The target was the phosphocarrier protein HPr from Rhodospirillales, a small protein of the bacterial phosphotransferase system, and the binder was a nanobody (VHH). All structures and binding effects described here were model predictions, which experiments might not bear out.

Target sequence: MTIKKELEIINQRGLHARAASKLVDVVKKYKSRVTVSKSGQKVTGNSILGLMMLAAGFGDKVIFEVTGEDEQESFEAIKILINNRFDEE

Starting nanobody sequence: QVQLVESGGGSVQAGGSLRLSCAASGYTSGIDGMGWFRQAPGKEREGVAALEWDGSKTYYADSVKGRFTVSLDNAKNTVYLQMNSLKPEDTALYYCAARARVTRTRYGSYYTLYWGQGTQVTVSA

Predicted complex (target, then binder):
């Protein structure tokens, strides 16, 4: 139906432009729709500029809502990217 | 803190051009990216363009790609938005935003967006 899970941002620079771009790349690999929210602000997961509006930094909790046929695979890929610190520090 | 001052807004006819400027002052060493956002009456604020502060990459909304160019003058801590082939739907209040480090912790850094006051762009048919 819909995955709604909280993930913690653990890379030092948080969800800056480069990290947002990598997240968008992962989101676009799947058919599922992704919504990302923090502190009551919601943005689409396929928009680098939208993701930057969250201003999510190290230690911030961010909610991912993933809906679609491949929602499990999409969310798992997102989780891996975030837990690998967006392949940066 | 970071202060952002936009300028360059105004009225033009469709097909025209404008160049917006956003000068950053204050604690600018913590800035890692800047961008332009816009809000039309009755609509949500949306992203237009952004760049990484190190100059390595730029990003654009699909609706402005090919028409707008974002650029940075590092010496002046100023970001520009060149807007060409303007359309009435580009009419909005344009905000500059800067992503900047607010505080450091032993685990990393806390960041936030700082916003300018906005500059009005009006494109008439």

The site on HPr comprised a loop spanning Gln12 to His16, a hydrophobic helical surface with Ile48, Leu49, Met52 and Met53, and a second loop from Ala55 to Phe58, with Gln41 and Asp60 on nearby strands. The starting nanobody met it with all three CDRs and framework residues Phe37 and Arg45.

Residues are numbered sequentially along each chain, without an antibody numbering scheme. All mutations were in the nanobody, and target residues are marked as HPr's. Each variant was built on and compared with the incumbent, the best design up to that point.

## Variant 1

This variant carried methionine in place of Arg99, alanine in place of Tyr107 and isoleucine in place of Thr112, all in CDR3. Arg99 had hydrogen-bonded to the backbone of HPr Arg13 and Ala56 and packed against His16. Tyr107 had rested on HPr Phe58, and Thr112 had grazed Ala55.

Predicted affinity decreased, and the model could not place the nanobody confidently. Methionine lacks arginine's side-chain hydrogen-bond donors, a plausible cause, though the mutations were not separated.

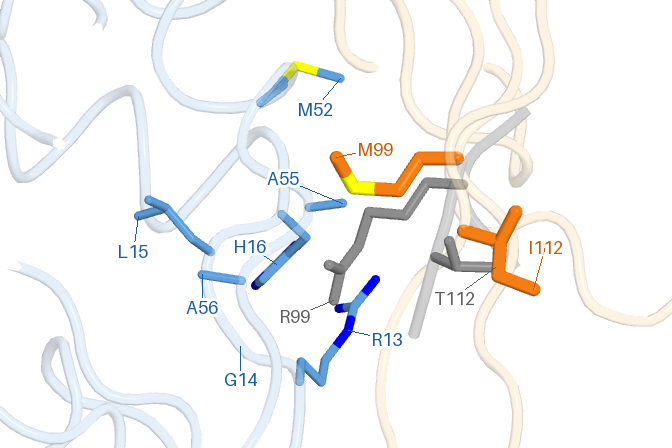
Methionine in place of Arg99 and isoleucine in place of Thr112 near HPr Arg13, His16 and Ala56, with old side chains gray, new ones orange and target residues blue. The close-ups each come from a single predicted structure, whose polar contacts are dashed; the discussion ignores those that don't recur across predictions.

## Variant 2

Aspartate was put in place of CDR2 Tyr59, methionine in place of Tyr110 and phenylalanine in place of Tyr111. These tyrosines had, respectively, packed on HPr Ala17 and Ile48, brushed Asp60 and packed on Arg13.

Predicted binding was essentially unchanged, and the incumbent stayed. In a shifted pose, Asp59 hydrogen-bonded to HPr Ser47 and the backbone of Ile48 and Leu49, Phe111 lay on Ala55 and Gly57, and Met110 had no steady partner. These gains, and new framework contacts with HPr Gln41, may have offset losses that included the salt bridge from nanobody Asp32 to HPr Arg13.

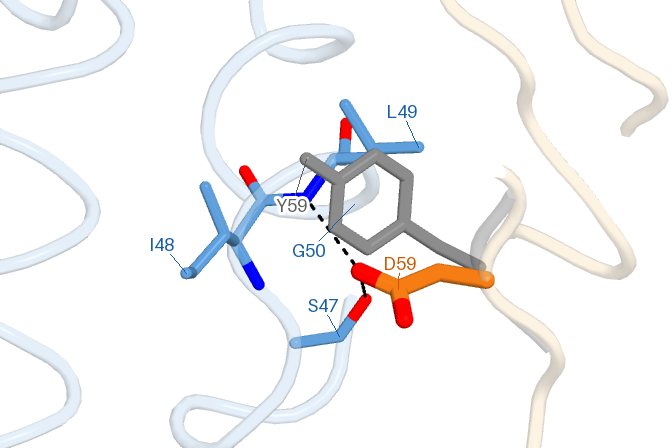
Aspartate in place of Tyr59 near HPr Ser47, Ile48 and Leu49, with the old binder laid onto the new pose.

## Variant 3

The mutations were arginine in place of CDR2 Ser56, which had no steady target contact, and asparagine in place of Tyr111, which had packed on HPr Arg13.

This was a poorer predicted binder, with no reliable pose. Asparagine offers much less packing surface than an aromatic ring, which may have mattered.

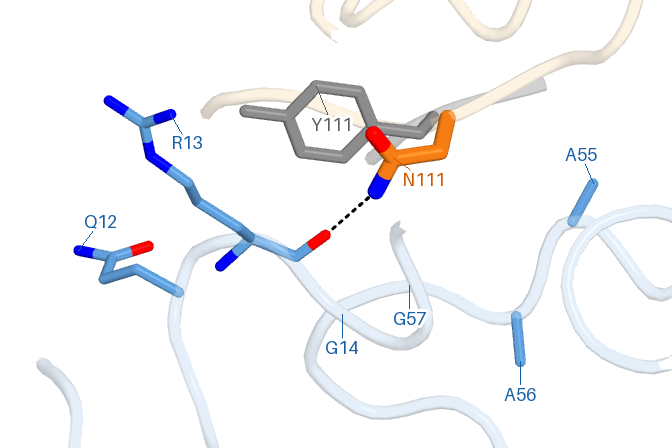
Asparagine in place of Tyr111 near HPr Arg13, Ala55 and Gly57.

## Variant 4

Asparagine went in place of Ser109, which had lightly touched HPr Gln12, Gly57 and Phe58, and arginine in place of Tyr111, the neighbor of HPr Arg13.

The predicted effect was strongly negative, and no convincing complex emerged. Trading a ring for a positive charge beside the target's own arginine was a possible reason.

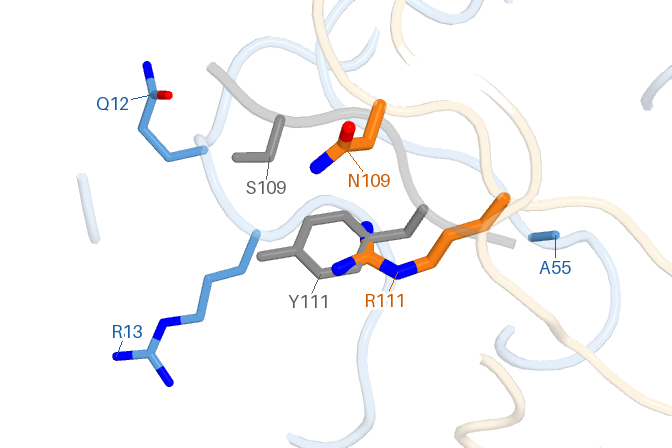
Arginine in place of Tyr111 and asparagine in place of Ser109 near HPr Gln12, Arg13 and Ala55.

## Variant 5

Isoleucine in place of Tyr107 and serine in place of Tyr111 changed the residues that had packed on HPr Phe58 and Arg13, respectively.

By the model, the variant was less likely to bind, and its pose was uncertain. Two aromatic contacts were removed together, so their shares in the loss were unknown.

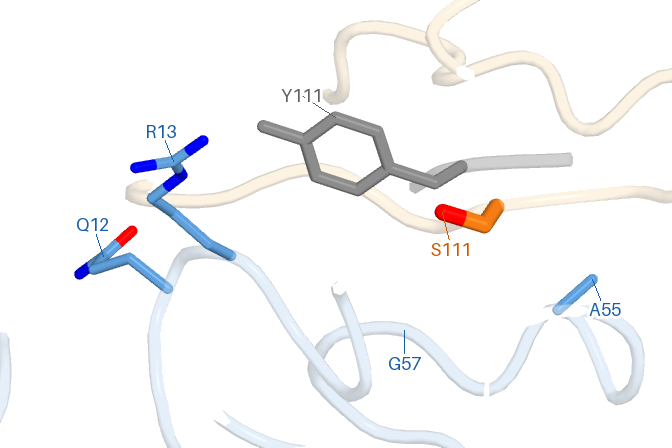
Serine in place of Tyr111 near HPr Arg13, Ala55 and Gly57.

## Variant 6

This variant had proline in place of CDR1 Asp32, the salt-bridge partner of HPr Arg13, and valine in place of Thr112, which had skimmed HPr Ala55.

Predicted binding was greatly reduced, leaving no dependable pose. Variant 2 had lost the same salt bridge without a net cost, so proline's constraint on the backbone, or the valine, may have mattered more.

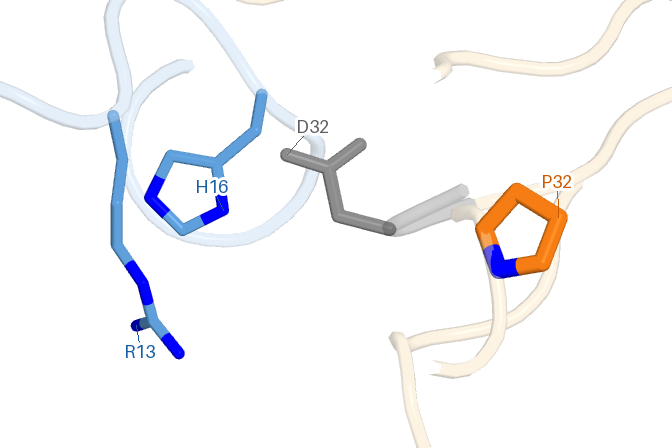
Proline in place of Asp32 near HPr Arg13 and His16.

## Variant 7

Threonine was introduced in place of Tyr59, isoleucine in place of Thr105 and glutamine in place of Tyr111. Tyr59 had packed on HPr Ala17 and Ile48, Thr105 had grazed Phe58, and Tyr111 had leaned on Arg13.

Predicted affinity decreased sharply, and the binding mode was unresolved. Unlike variant 2, this one kept no ring at position 111, which may have contributed.

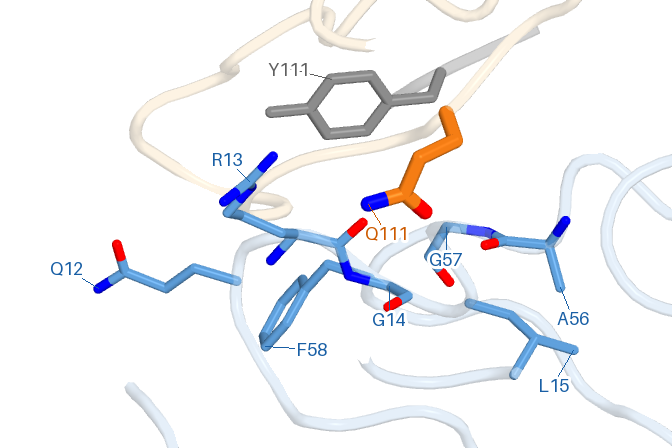
Glutamine in place of Tyr111 near HPr Arg13, Ala56 and Gly57, with the variant laid onto the earlier design's pose.

## Variant 8

Valine was put in place of CDR1 Gly33, which had no steady contact, and tyrosine in place of Ser109, which had only brushed HPr Gln12, Gly57 and Phe58.

The predicted effect was positive, and both mutations passed into the new incumbent. Val33 packed on HPr Met53, while Tyr109 packed on Arg13 and formed backbone-to-backbone hydrogen bonds with Gln12 and Phe58. The pose shifted: nanobody Tyr59 reached HPr Met52, Arg99 bonded to the backbone of HPr Leu15 instead of Arg13, and the Asp32 salt bridge was lost. Covering the hydrophobic helix and bridging both target loops probably outweighed the losses, although neither mutation was tested alone.

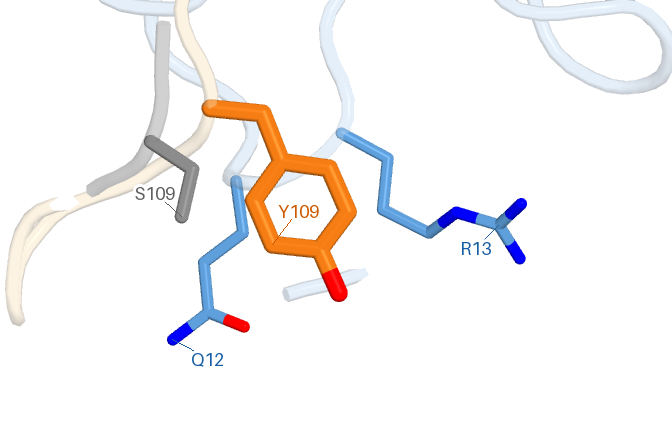
Tyrosine in place of Ser109 near HPr Gln12 and Arg13.

## Variant 9

The variant combined lysine in place of Tyr59, threonine in place of Tyr109 and leucine in place of Tyr110. Tyr59 had covered HPr Ile48 and Met52, Tyr109 had bridged Gln12 and Phe58 beside Arg13, and Tyr110 had grazed Phe58.

It was a much poorer predicted binder and could not be positioned with confidence. Lysine may have suited the hydrophobic patch badly, or β-branched threonine may have disturbed the bridge.

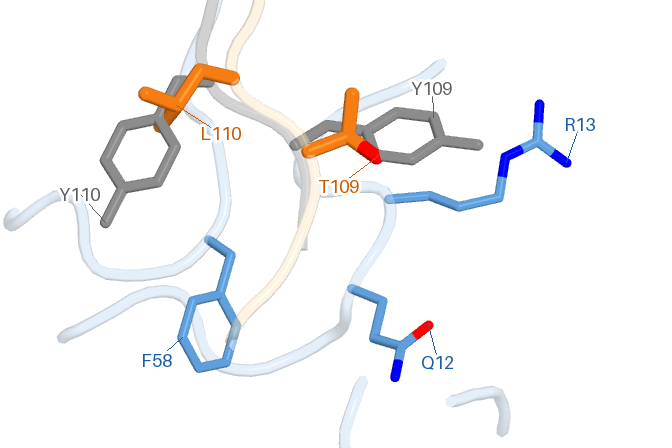
Threonine in place of Tyr109 and leucine in place of Tyr110 near HPr Gln12, Arg13 and Phe58.

## Variant 10

Tryptophan went in place of Tyr107, leucine in place of Tyr109 and serine in place of Tyr111. Tyr107 had packed on HPr Phe58, and Tyr109 had linked the two target loops. Tyr111, in the incumbent's pose, had hydrogen-bonded to the HPr Arg13 backbone and covered Ala55, Ala56 and Gly57.

The model rated binding far less likely and settled on no pose. Serine was probably too short to fill Tyr111's role, though the other mutations may have contributed.

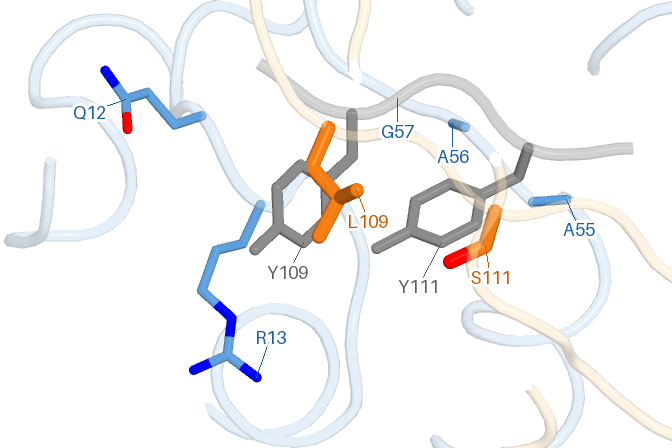
Leucine in place of Tyr109 and serine in place of Tyr111 near HPr Arg13 and Ala55 to Gly57.

## Variant 11

This variant had glycine in place of Tyr111, tryptophan in place of Thr112 and isoleucine in place of Leu113. The old residues had, respectively, spanned HPr Arg13 and Ala55 to Gly57, brushed Ala55 and packed on Met53.

Predicted binding was severely reduced, with no trustworthy pose. Glycine removed the ring and probably loosened CDR3, while tryptophan may have crowded the interface.

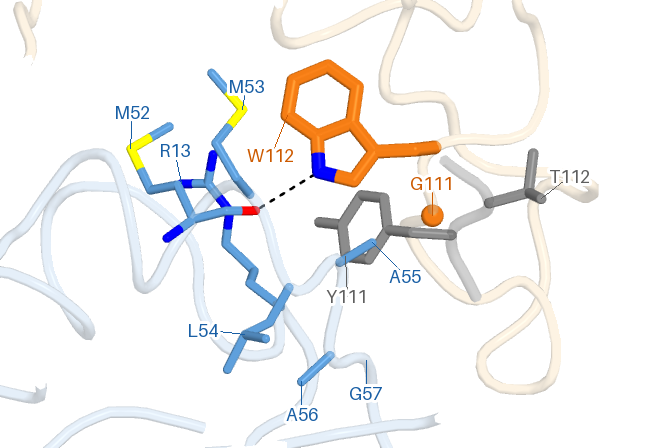
Glycine in place of Tyr111 and tryptophan in place of Thr112 near HPr Arg13 and Met52 to Gly57.

## Variant 12

Arginine was put in place of Tyr107, which had packed on HPr Phe58, and glutamate in place of Tyr109, which had bonded to the backbone of HPr Gln12 and Phe58 and packed on Arg13.

The predicted effect was neutral, and neither mutation was adopted. Both new residues kept those contacts, and nanobody Tyr110 now packed on HPr Phe58. Neither position therefore seemed to require a ring: long side chains could supply the packing, and the hydrogen bonds at 109 came from the main chain.

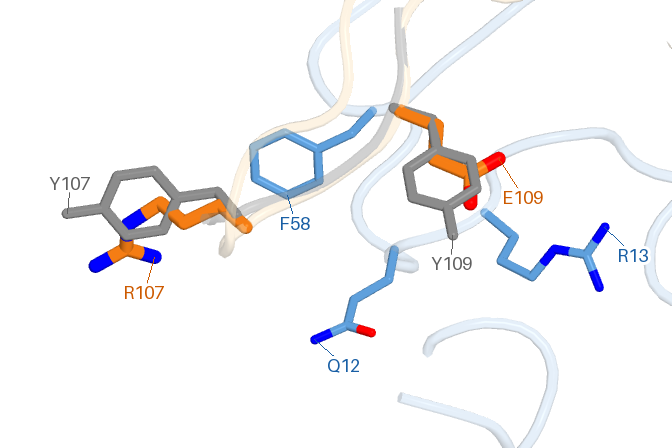
Glutamate in place of Tyr109 and arginine in place of Tyr107 near HPr Gln12, Arg13 and Phe58.

## Variant 13

The mutations were leucine in place of Gly108, which had skimmed HPr Gln12 and Phe58, and tyrosine in place of Leu113, which had packed on HPr Met53.

Predicted affinity decreased steeply, and the complex was poorly defined. The loop may have needed glycine's conformational freedom, or the rigid tyrosine may not have fitted.

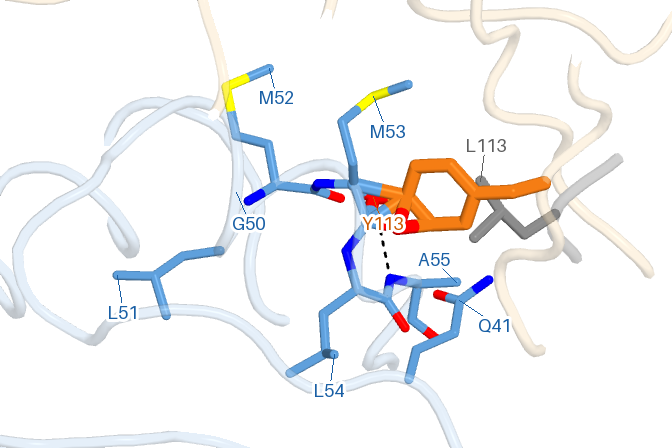
Tyrosine in place of Leu113 near HPr Gln41, Met53 and Ala55.

## Variant 14

Methionine went in place of Tyr107, which had rested on HPr Phe58, and aspartate in place of Gly108, which had lightly touched HPr Gln12 and Phe58.

By the model, binding became much less likely, and no firm pose was found. Since position 107 had tolerated arginine, losing the glycine was the likelier cause, though this was not isolated.

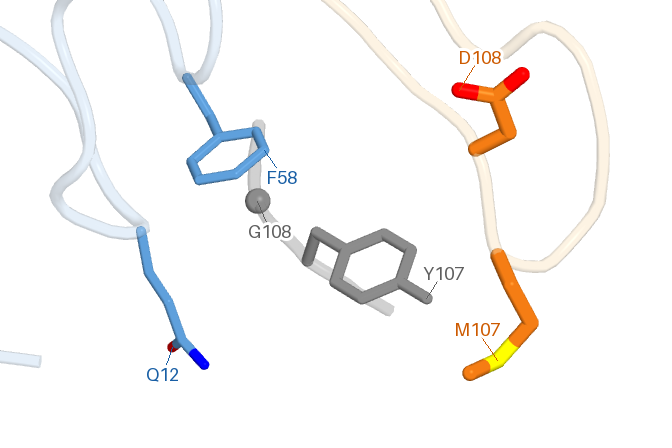
Methionine in place of Tyr107 and aspartate in place of Gly108 near HPr Gln12 and Phe58, with the variant laid onto the earlier design's pose.

## Variant 15

The variant combined threonine in place of Arg101, glutamate in place of Tyr107 and lysine in place of Tyr110. Arg101 had no steady contact, Tyr107 had packed on HPr Phe58, and Tyr110 had only grazed that residue.

Predicted binding was improved, and all three mutations were carried forward. Lys110 formed a salt bridge with HPr Asp60 and a hydrogen bond to the Phe58 backbone, while the backbone of nanobody Arg106 bonded to HPr Gln12. Thr101 had no steady partner, and Glu107 only brushed HPr Gln12 and Phe58. The new charge pair was a plausible source of the gain, but credit could not be assigned to one mutation.

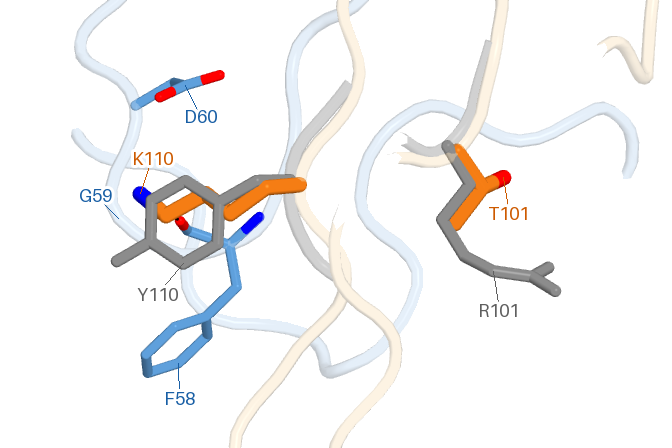
Lysine in place of Tyr110 and threonine in place of Arg101, shown with HPr Phe58, Gly59 and Asp60.

## Variant 16

Serine was put in place of CDR1 Gly30, which had no steady contact, and arginine in place of Glu107, which had brushed HPr Gln12 and Phe58.

This was a better predicted binder and became the incumbent, with both mutations. Arg107 restored packing on HPr Phe58, perhaps because arginine's long chain and flat, charged tip suit an aromatic face. Ser30 made no steady contact, though an indirect effect remained possible.

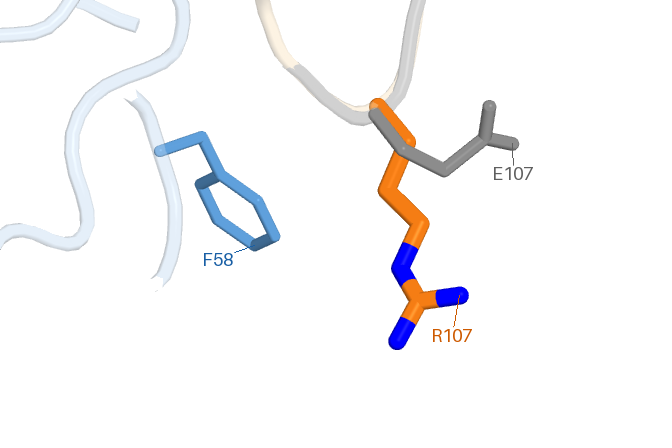
Arginine in place of Glu107 near HPr Phe58.

## Variant 17

Serine went in place of Thr105, which had grazed HPr Gln12, and lysine in place of Leu113, which had packed on HPr Met53 and Ala55.

Predicted affinity stayed about level, and the incumbent was retained. Ser105 still grazed HPr Gln12. Lys113 kept the contact with HPr Ala55 and hydrogen-bonded to Gln41 and the Leu54 backbone, but left Met53, apparently trading packing for polar contacts.

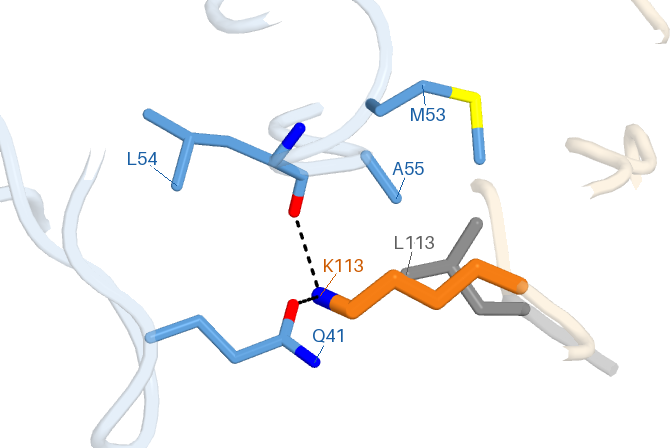
Lysine in place of Leu113 near HPr Gln41, Met53, Leu54 and Ala55.

## Variant 18

Glutamate in place of Thr103, which had no steady contact, accompanied serine in place of Thr105 and lysine in place of Leu113. The latter two old residues had, respectively, skimmed HPr Gln12 and packed on Met53 and Ala55.

Predicted binding was effectively unchanged, so nothing was adopted. Glu103 found no steady partner. Lys113 kept leucine's packing and hydrogen-bonded to HPr Gln41 and the Met53 backbone, but nanobody Val33 lost its contact with that methionine, possibly cancelling the gain.

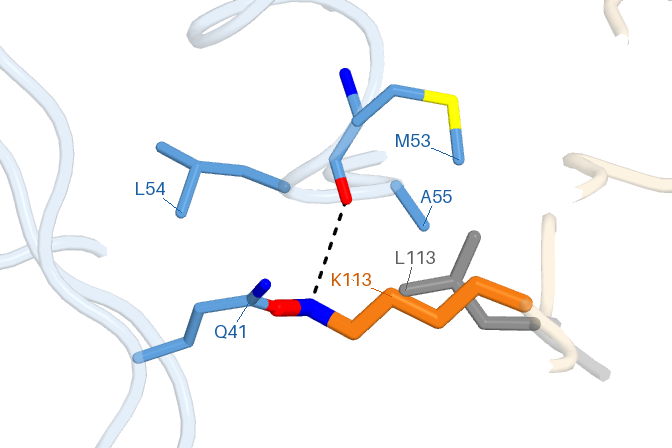
Lysine in place of Leu113, shown with HPr Gln41 and Met53 to Ala55.

## Variant 19

The mutations were isoleucine in place of Val102, which had no steady contact, and lysine in place of Leu113, which had lain on HPr Met53 and Ala55.

The predicted effect was negligible, and the incumbent stood. Ile102 made no steady contact. Lys113 hydrogen-bonded to HPr Gln41 and the Leu54 backbone but came close to the like-charged Lys38, and nanobody Val33 again left HPr Met53. Burying a charge may have cost about what the new bonds returned.

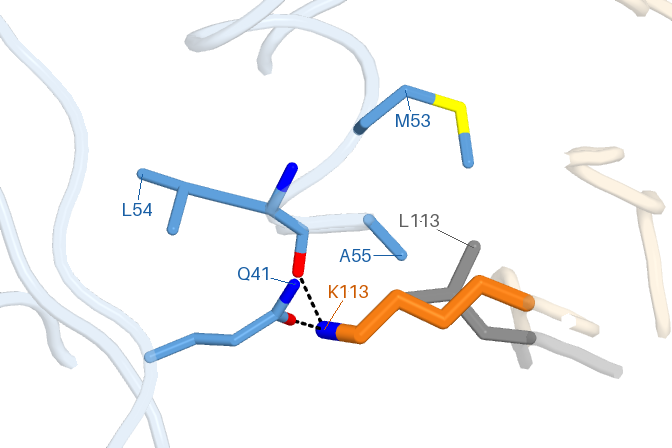
Lysine in place of Leu113 beside HPr Gln41, Met53, Leu54 and Ala55.

## Final design and target preferences

The best design was variant 16, which differed from the start at Ser30, Val33, Thr101, Arg107, Tyr109 and Lys110. It was a far better predicted binder than the starting nanobody, although its modelled interface was only moderately confident.

Final nanobody sequence: QVQLVESGGGSVQAGGSLRLSCAASGYTSSIDVMGWFRQAPGKEREGVAALEWDGSKTYYADSVKGRFTVSLDNAKNTVYLQMNSLKPEDTALYYCAARATVTRTRRGYKYTLYWGQGTQVTVSA

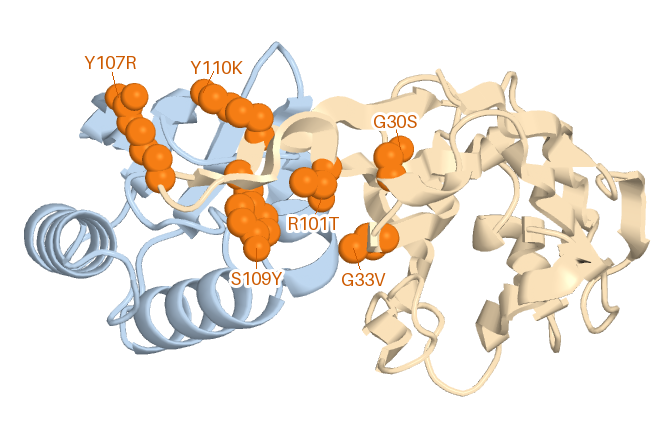
The whole final complex, with HPr pale blue, the nanobody pale orange and side chains that differ from the start as orange spheres.

The predictions favored hydrophobic cover for HPr Ile48, Met52 and Met53, supplied by nanobody Val33, Phe37, Tyr59 and Leu113, together with a CDR3 that joined the two target loops. Position 109 bonded through its main chain to HPr Gln12 and Phe58, and accepted tyrosine or glutamate. Arg99 hydrogen-bonded to the backbone of HPr Leu15 and Met52. The favored design also had an aromatic ring at 111 over HPr Ala55 to Gly57, arginine at 107 against Phe58 and lysine at 110 opposite Asp60.

Because mutations always came in groups, the cautions were inferences. The predictions argued against a non-aromatic residue at 111, replacing Gly108, proline at 32, and larger or more hydrophobic residues in place of Thr112. They gave no net reward for the extra hydrogen bonds of lysine at 113, and favored keeping the helical patch covered while pairing charges at its edge.